User: The target is a bacterial BcpO-related WXXGXW repeat protein: MNPKRLHTALAGALLSLTLLSPAAEAARVVVKIGPPAARVEVRAGAPSPRHVWVGGYWRWDGRAHVWVAGGWQLPPRHRAVWVEGHWKKVRGGWTWVPGHWR

The starting antibody Fv, numbered sequentially along its heavy (HC) and light (LC) chains, is: VH: QVQLVQSGAEVKKPGASVKVSCKASGYTFTNQEIHWVRQAPGQGLEYMGWILPNEGDTNYAQKFQGRVTMTRDTSISTVYMEVRRLRSDDTAVYYCATLGSVPAVWGQGTLVTVSS VL: DIVMTQSPSSLSASVGDRVTITCRASQNINNYLHWYQHEPGKAPKLLIYAANHLGGGVTSRFSGSGSGTDFTLTISTLQPEDFATYYCLQSYDDLWTFGGGTKVDIK

Here is the predicted structure of the unmutated complex.
């Protein structure tokens, strides 16, 4: 019914393993409406010593900013460090810089 | 609304294989590990291992090493757990679960019956 | 592997009783210990996580305590719906381990 385009931010449900597909590279999105302030999230104890908190963020769905809740994640590699995503102000509005494991 | 939906019950003969699917929705599939747990009749919960869908990393309990393979298809947010060389003592209800989440979410369970 | 020793393996209690179930880990697992309730015909349900945090939607009759190697689940006032088997789960190691379970019979 409402087809969502995968944004270059690659955050949320579509973004992790489709990162860097040649088709996704062509669709950099600049959003005119800036994001709301990030929500303060309550995070309870970690499920295990390896779990890292990955904070929530605002995702642009084509019509509005939608909050994607944070959660505890296992790193994909033994020494990976999570780098949080952020909205970057650019000419013409805002673009999403997705979080990633480094 | 995190949800895990598993494939239906299976009846198999000894020596065969079974592949159970677990379709996830309501969260970022690739960044959350999925755990597999089984319960044989009259027994406690038995931990089998986990899969981390983003790069497909797995870790299997020693009892299942060599007989179990966990895979995923990120395009349909689904993980699979396959048990090969089935024996009658593999008869159990098999669950997928997000045990690393709070709240933890479990699939509805898949009964696999192994009988001659 | 971290061995989780759960006791008792079964118990009978009356509605209104205080019930205590224990888990002992074979090594220090800090607070990476979770409690599950498993009712016949249903998927297991998280009751307590990280030793002493109440799961979402879980009645406060349930509580958890302990750290390191010795952990306790307490049901303050047993109700008819608490008939179930209870499991502890350690998540300190990469391969997680359940305790053997404690069956609680009401009567």
């Amino acid at each position: 019914m409402n087809p969502k385009r995968l944004h270059t931010a690659l955050a949320g449900a579509l973004l992790s393993l489709t990162l860097l597909s040649p088709a996704a590279e062509a669709a950099r999105v600049v959003v005119k409406i800036g994001p709301p302030a990030a929500r303060v999230e309550v995070r309870a104890g970690a499920p295990s010593p390896r779990h890292v908190w990955v904070g929530g963020y605002w995702r642009w769905d084509g019509r509005a900013h939608v909050w994607v809740a944070g959660g505890w994640q296992l790193p994909p590699r033994h020494r990976a460090v999570w780098v949080e995503g952020h909205w970057k102000k650019v000419r013409g509005g805002w673009t999403w810089v997705p979080g990633h494991w480094r | 609304q995190v949800q895990l939906v598993q494939s239906g019950a299976e009846v198999k003969k000894p020596g065969a294989s079974v592949k159970v699917s677990c379709k996830a929705s309501g969260y970022t599939f690739t960044n959350q590990e999925i755990h597999w747990v089984r319960q044989a009749p009259g027994q406690g919960l038995e931990y089998m291992g986990w899969i981390l869908p983003n790069e497909g990393d797995t870790n299997y309990a020693q009892k299942f090493q060599g007989r179990v393979t966990m895979t995923r298809d990120t395009s349909i947010s689904t993980v699979y757990m396959e048990v090969r060389r089935l024996r009658s003592d593999d008869t159990a209800v098999y669950y997928c679960a997000t045990l690393g989440s709070v709240p933890a979410v479990w699939g509805q369970g898949t009964l696999v019956t192994v009988s001659s | 592997d971290i061995v989780m020793t759960q006791s008792p393996s079964s118990l009978s209690a009356s509605v209104g009783d205080r019930v205590t179930i224990t888990c002992r880990a074979s090594q220090n697992i800090n607070n990476y210990l979770h409690w599950y309730q498993h009712e016949p015909g249903k998927a297991p349900k998280l009751l307590i996580y990280a030793a002493n945090h109440l799961g979402g939607g879980v009645t406060s009759r349930f509580s958890g305590s302990g750290s390191g190697t010795d952990f306790t689940l307490t049901i303050s006032t047993l109700q008819p719906e608490d008939f179930a088997t209870y499991y502890c789960l350690q998540s300190y190691d990469d391969l997680w381990t359940f305790g053997g379970g404690t069956k609680v019979d009401i009567k």

Advisor: All structures and binding effects here are computed predictions, not laboratory measurements.

User: Predict the consequence of HC N31H, HC N54R and LC Y32N for target engagement.

Advisor: Probably weaker engagement. In the parent, the best design so far, HC N31 rests on target Q73, HC N54 grazes target P76, and LC Y32 covers target A46 through P49. The variant has no reliable pose. Losing the aromatic cover may hurt, but the replacements cannot be judged separately.

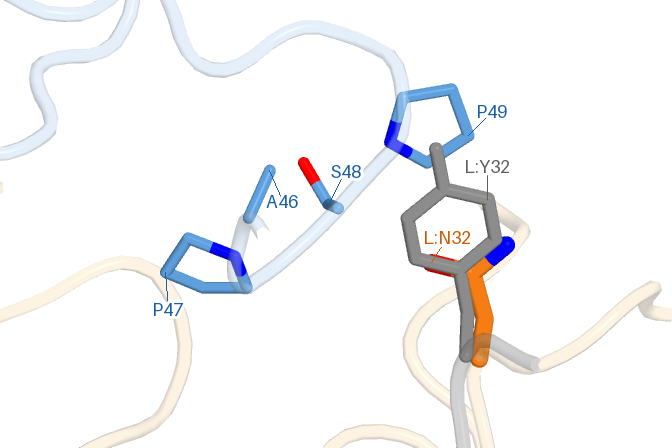
LC Y32N is overlaid on the parent's pose by target A46 to P49, with the old side chain gray, the new orange and the target blue. The close-ups each come from a single predicted structure, whose polar contacts are dashed; some don't hold up in repeat predictions, and the text doesn't count them.

User: What's the binding outcome of LC H34R?

Advisor: A large predicted improvement, making this the parent. Histidine lay against target P47 and hydrogen-bonded to its backbone, whereas arginine only brushes it. The pose shifts, bringing LC W96 onto that proline, so the benefit may come from the new seating.

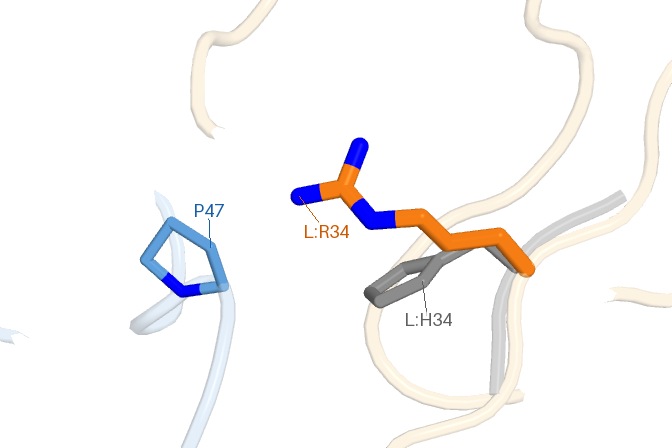
LC H34R is shown beside target P47.

User: Where does LC Y32F land relative to the parent?

Advisor: On par in the predictions, so tyrosine stays. Either ring covers target P47, S48 and P49, suggesting the hydroxyl is dispensable. LC W96 leaves target P47 without evident cost.

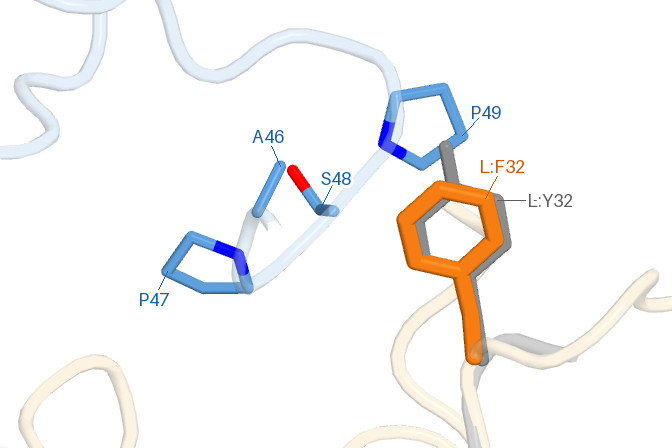
LC Y32F is shown with target A46 to P49.

User: Predict how HC E55M, HC G100W and LC S91L affect engagement.

Advisor: Probably much weaker engagement. In the parent, HC E55 meets target P76, HC G100 skims target P47 and H51, and LC S91 hydrogen-bonds to the target P47 backbone. No dependable pose emerges. Leucine lacks the hydroxyl for that bond and tryptophan may crowd the interface, though neither cause is isolated.

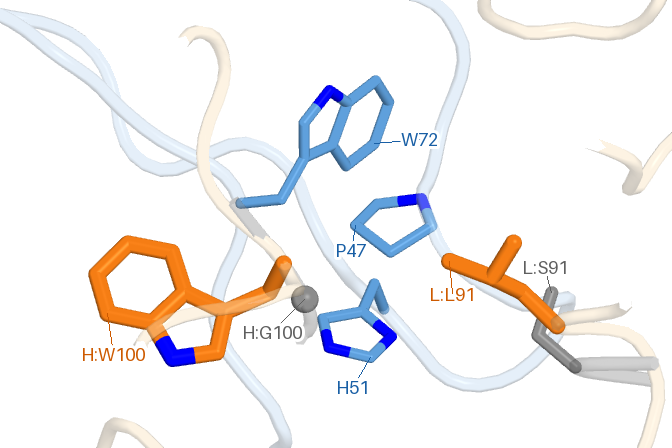
LC S91L and HC G100W appear with target P47, H51 and W72.

User: What's the binding outcome of HC L52Y with HC G100H?

Advisor: A large predicted reduction. HC L52 sat against target L74 and P76, a natural hydrophobic match, while HC G100 lay just within reach of target P47 and H51. Both replacements add rings that may not fit, but the variant's placement is too uncertain to tell.

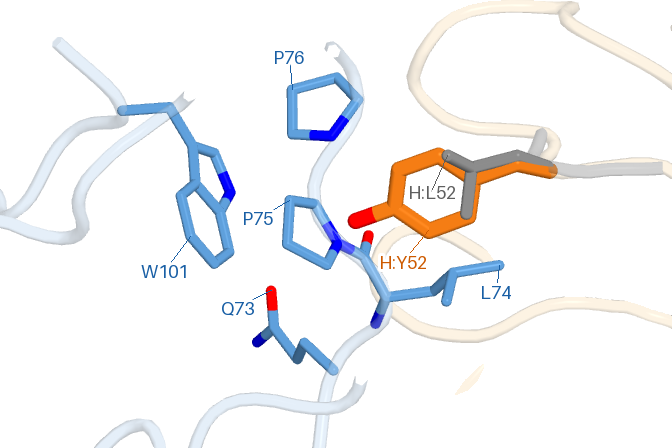
HC L52Y is overlaid on the parent's pose near target Q73 to P76 and W101.

User: Where does the design with HC N31S and HC E33K land?

Advisor: Far below the parent, as modelled. HC N31 contacted target Q73, and HC E33 hydrogen-bonded to target H51 while leaning on target L74. The variant cannot be placed confidently. Lysine reverses the charge and cannot accept a hydrogen bond, a plausible cause, though serine may contribute.

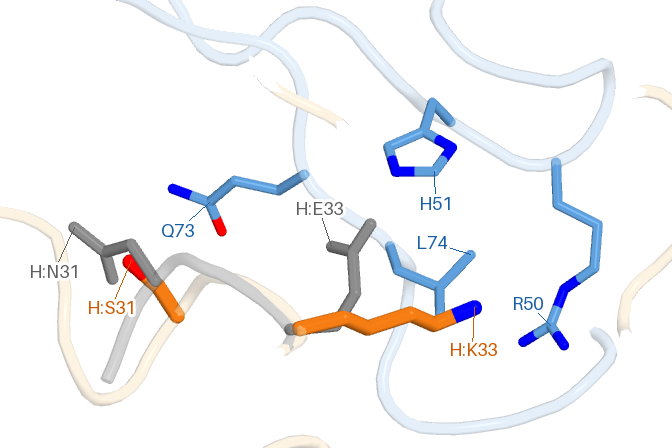
HC E33K and HC N31S are overlaid on the parent's pose with target R50, H51, Q73 and L74.

User: Predict the consequence of LC Y49H.

Advisor: Probably no change in engagement, and the parent stays. Both residues at this framework position rest against target A44, whose small surface seems satisfied by either ring.

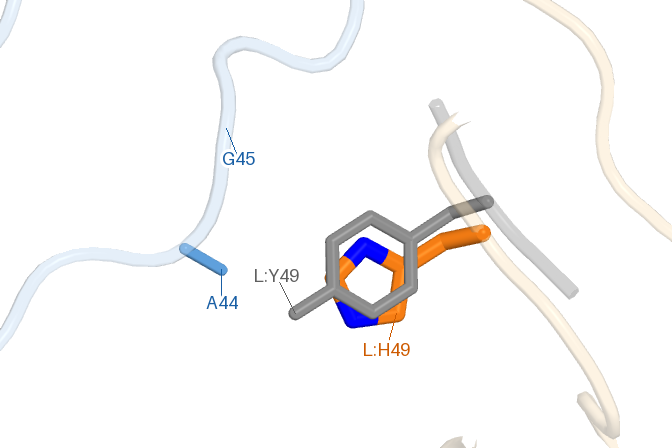
LC Y49H is shown beside target A44 and G45.

User: What's the binding outcome of HC N31H, HC D57F and HC G100I?

Advisor: A predicted reduction. HC H31 keeps the contact with target Q73, and HC F57, like aspartate, only grazes target P76. HC I100 presses on target P47 and H51, which glycine hardly reached, while LC W96 loses its contact with that proline. Filling space need not help, although no single replacement can be blamed.

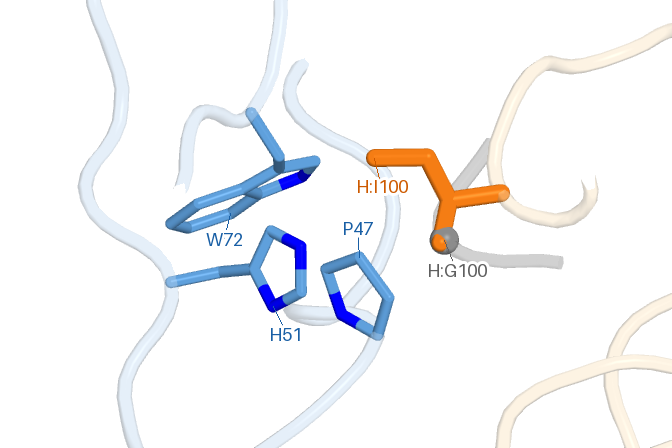
HC G100I is shown with target P47, H51 and W72.

User: Where does HC E33Q land against the parent?

Advisor: It is predicted to fall below it. Glutamine retains the hydrogen bond to target H51 and the contact with target L74. The pose shifts, and HC N31 even gains a hydrogen bond to target Q73. These contacts don't explain the decline; perhaps the charged carboxylate is a better partner for histidine.

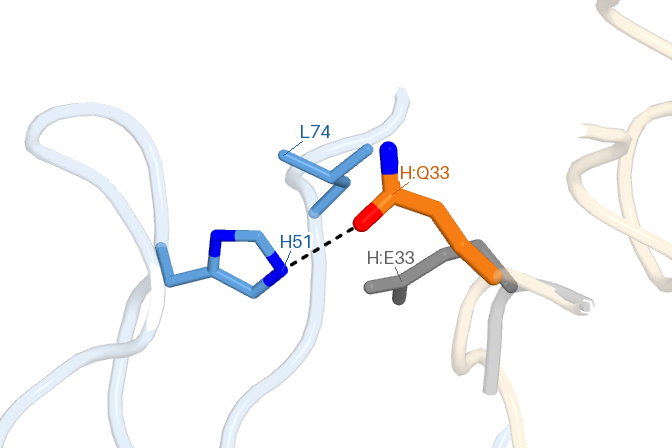
HC E33Q appears with target H51 and L74, with the parent laid onto the new pose.

User: Predict engagement after HC E33P, LC Y92D and LC W96L.

Advisor: Probably much weaker. The parent has HC E33 on target H51 and L74, LC Y92 on target P49, and LC W96 on target P47. The variant lacks a trustworthy pose. Aromatic faces pair well with proline rings, so removing them along with glutamate's hydrogen bond may strip away too much support.

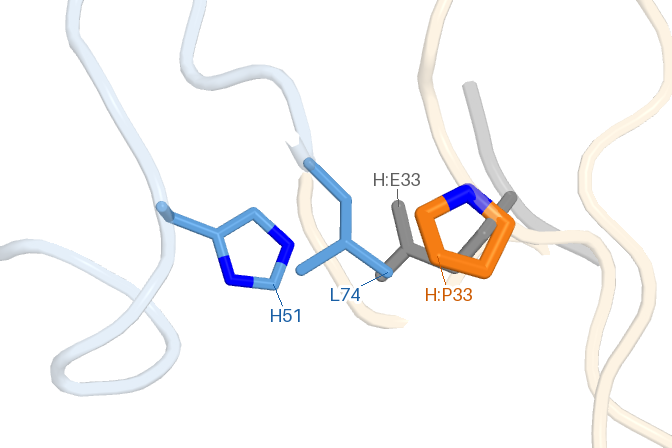
HC E33P is overlaid on the parent's pose by target H51 and L74.

User: What's the binding outcome of LC N30D, LC N31D and LC R34H?

Advisor: A large computed reduction, with no reliable pose. Neither asparagine contacted the target steadily, and LC R34 only brushed target P47. Restoring histidine undoes the earlier gain, which probably matters. Yet the starting design held a pose with that histidine, so the added negative charges may hurt too.

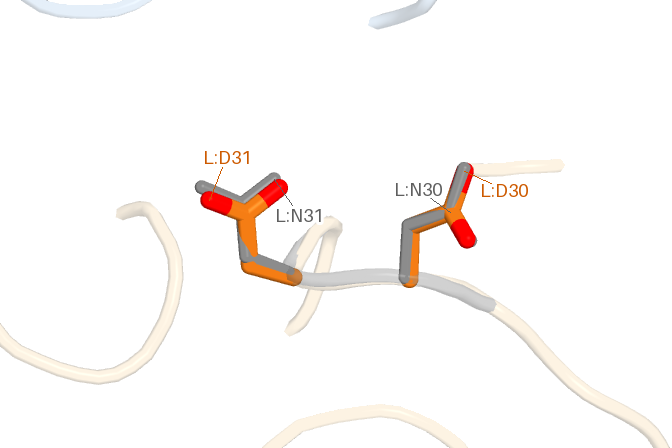
LC N30D and LC N31D are overlaid on the parent's pose, with no target residue near enough to draw.

User: Where does HC W50I with LC S91T land?

Advisor: Above the parent in the predictions, and both replacements carry forward. HC W50 lay against target L74, which isoleucine scarcely reaches. LC T91 preserves serine's hydrogen bond to the target P47 backbone, while LC W96 comes off that proline. The contacts don't account for the gain, and either replacement could be responsible.

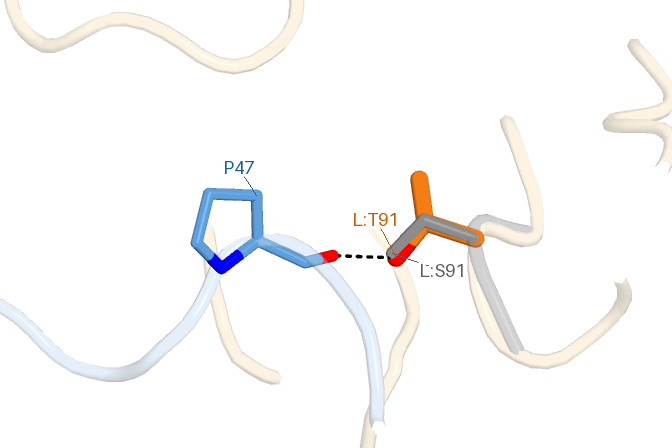
LC S91T is shown beside target P47.

User: Predict the consequence of LC Y32H with LC R34Y.

Advisor: Probably much weaker engagement. LC Y32 spanned target P47 to P49, with LC R34 at the edge of target P47. The new arrangement is uncertain. Histidine offers the prolines a smaller, more polar ring, and losing arginine may undo the favorable seating.

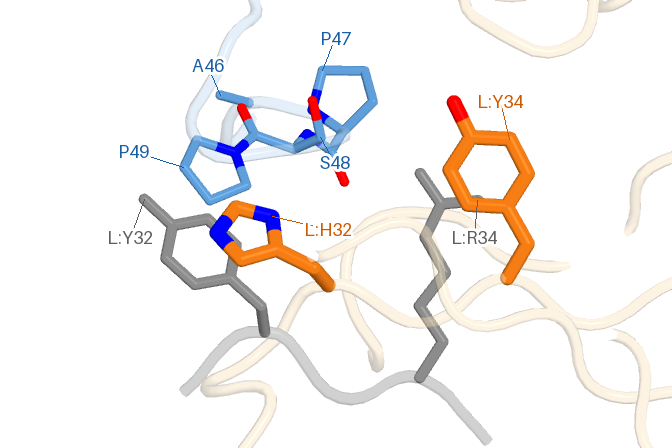
LC Y32H and LC R34Y appear with target A46 to P49.

User: What's the binding outcome of LC T91M?

Advisor: A predicted reduction. Methionine lies against target P47 but loses threonine's hydrogen bond to its backbone. LC W96 gains contact with target H51, apparently without compensating. This suggests that a small hydroxyl side chain suits the site better than a longer hydrophobic one.

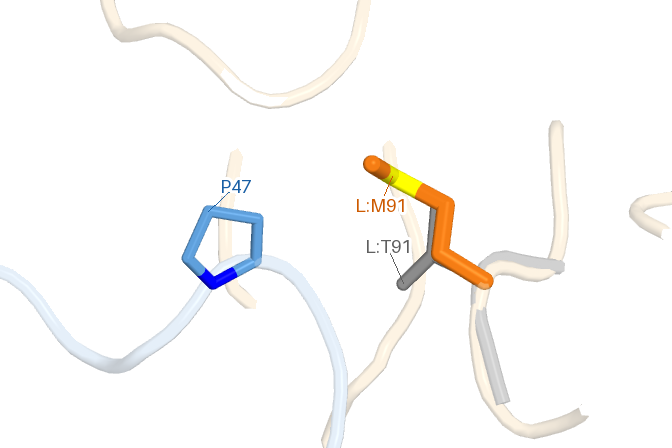
LC T91M is shown beside target P47.

User: Where does the design with HC D57G, LC Y32F and LC D93S land?

Advisor: Above the parent, as modelled, so it takes the parent's place. HC G57 gives up a faint touch on target P76, LC F32 still covers target P47 to P49, and neither residue at LC 93 makes steady contact. LC Y32F alone was neutral in an earlier parent, so removing one or both aspartates may be what helps, though the contacts don't show why.

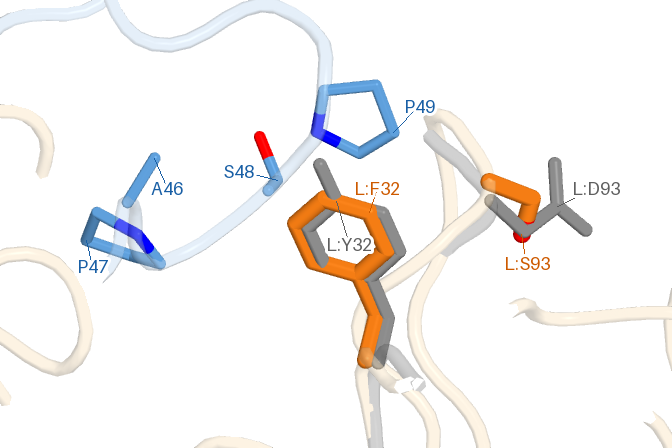
LC Y32F and LC D93S appear with target A46 to P49.

User: Predict the consequence of HC E33G.

Advisor: Probably much weaker engagement. Glycine loses both the hydrogen bond to target H51 and the contact with target L74. HC N31, N54 and E55 also stop resting on target Q73, P76 and R77, respectively, suggesting that glutamate steadies this whole side of the interface.

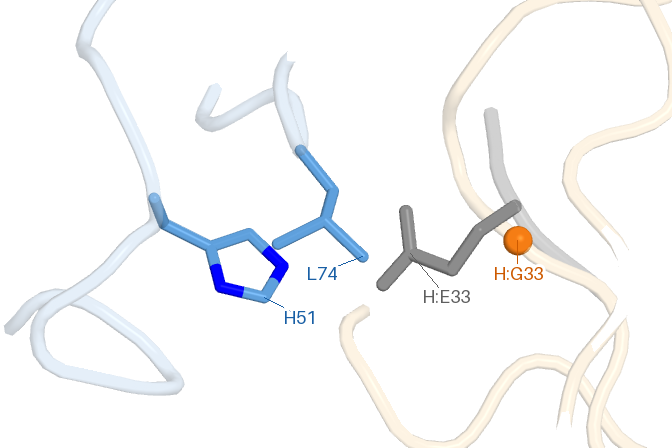
HC E33G is shown with target H51 and L74.

User: Which design is best overall?

Advisor: The one carrying HC W50I and D57G with LC Y32F, H34R, S91T and D93S. It is predicted to bind far better than the start, with moderate confidence in its interface.

Its sequence is: VH: QVQLVQSGAEVKKPGASVKVSCKASGYTFTNQEIHWVRQAPGQGLEYMGIILPNEGGTNYAQKFQGRVTMTRDTSISTVYMEVRRLRSDDTAVYYCATLGSVPAVWGQGTLVTVSS VL: DIVMTQSPSSLSASVGDRVTITCRASQNINNFLRWYQHEPGKAPKLLIYAANHLGGGVTSRFSGSGSGTDFTLTISTLQPEDFATYYCLQTYSDLWTFGGGTKVDIK

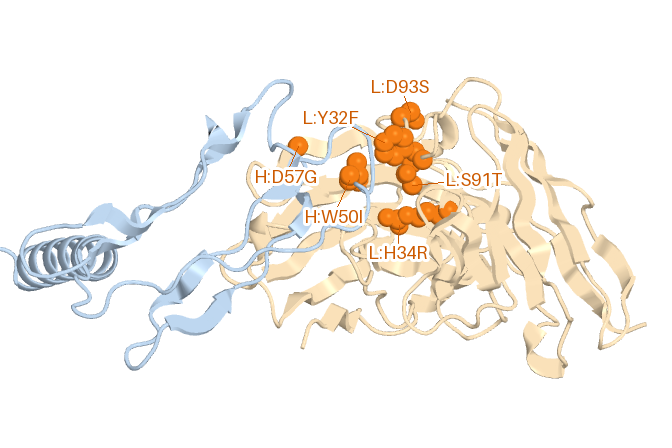
The whole final complex shows the target in pale blue, the binder in pale orange and the replaced side chains as orange spheres.

User: What does this target want from a binder?

Advisor: The predictions favor a grip on two proline-rich stretches. Along target A44 to R50, they favor phenylalanine or tyrosine at LC 32 over the prolines, and a small hydroxyl side chain at LC 91 for the target P47 backbone. Arginine is preferred at LC 34 despite little direct contact, and tyrosine or histidine serves at LC 49. The best design also keeps LC Y92 against target P49 and a salt bridge from LC D94 to target R50, neither tested alone.

Along target Q73 to R77, they favor glutamate at HC 33, which links target L74 with target H51. HC L52 supplies hydrophobic contact, HC N31 and N54 rest on target Q73 and P76, and HC E55 forms a salt bridge with target R77, though their separate contributions are untested.

The predictions argue against replacing HC E33, even with glutamine, and against losing the LC 91 hydroxyl. More tentatively, because those designs combine replacements, they disfavor bulk at HC 100, smaller polar residues at LC 32 and giving up LC R34.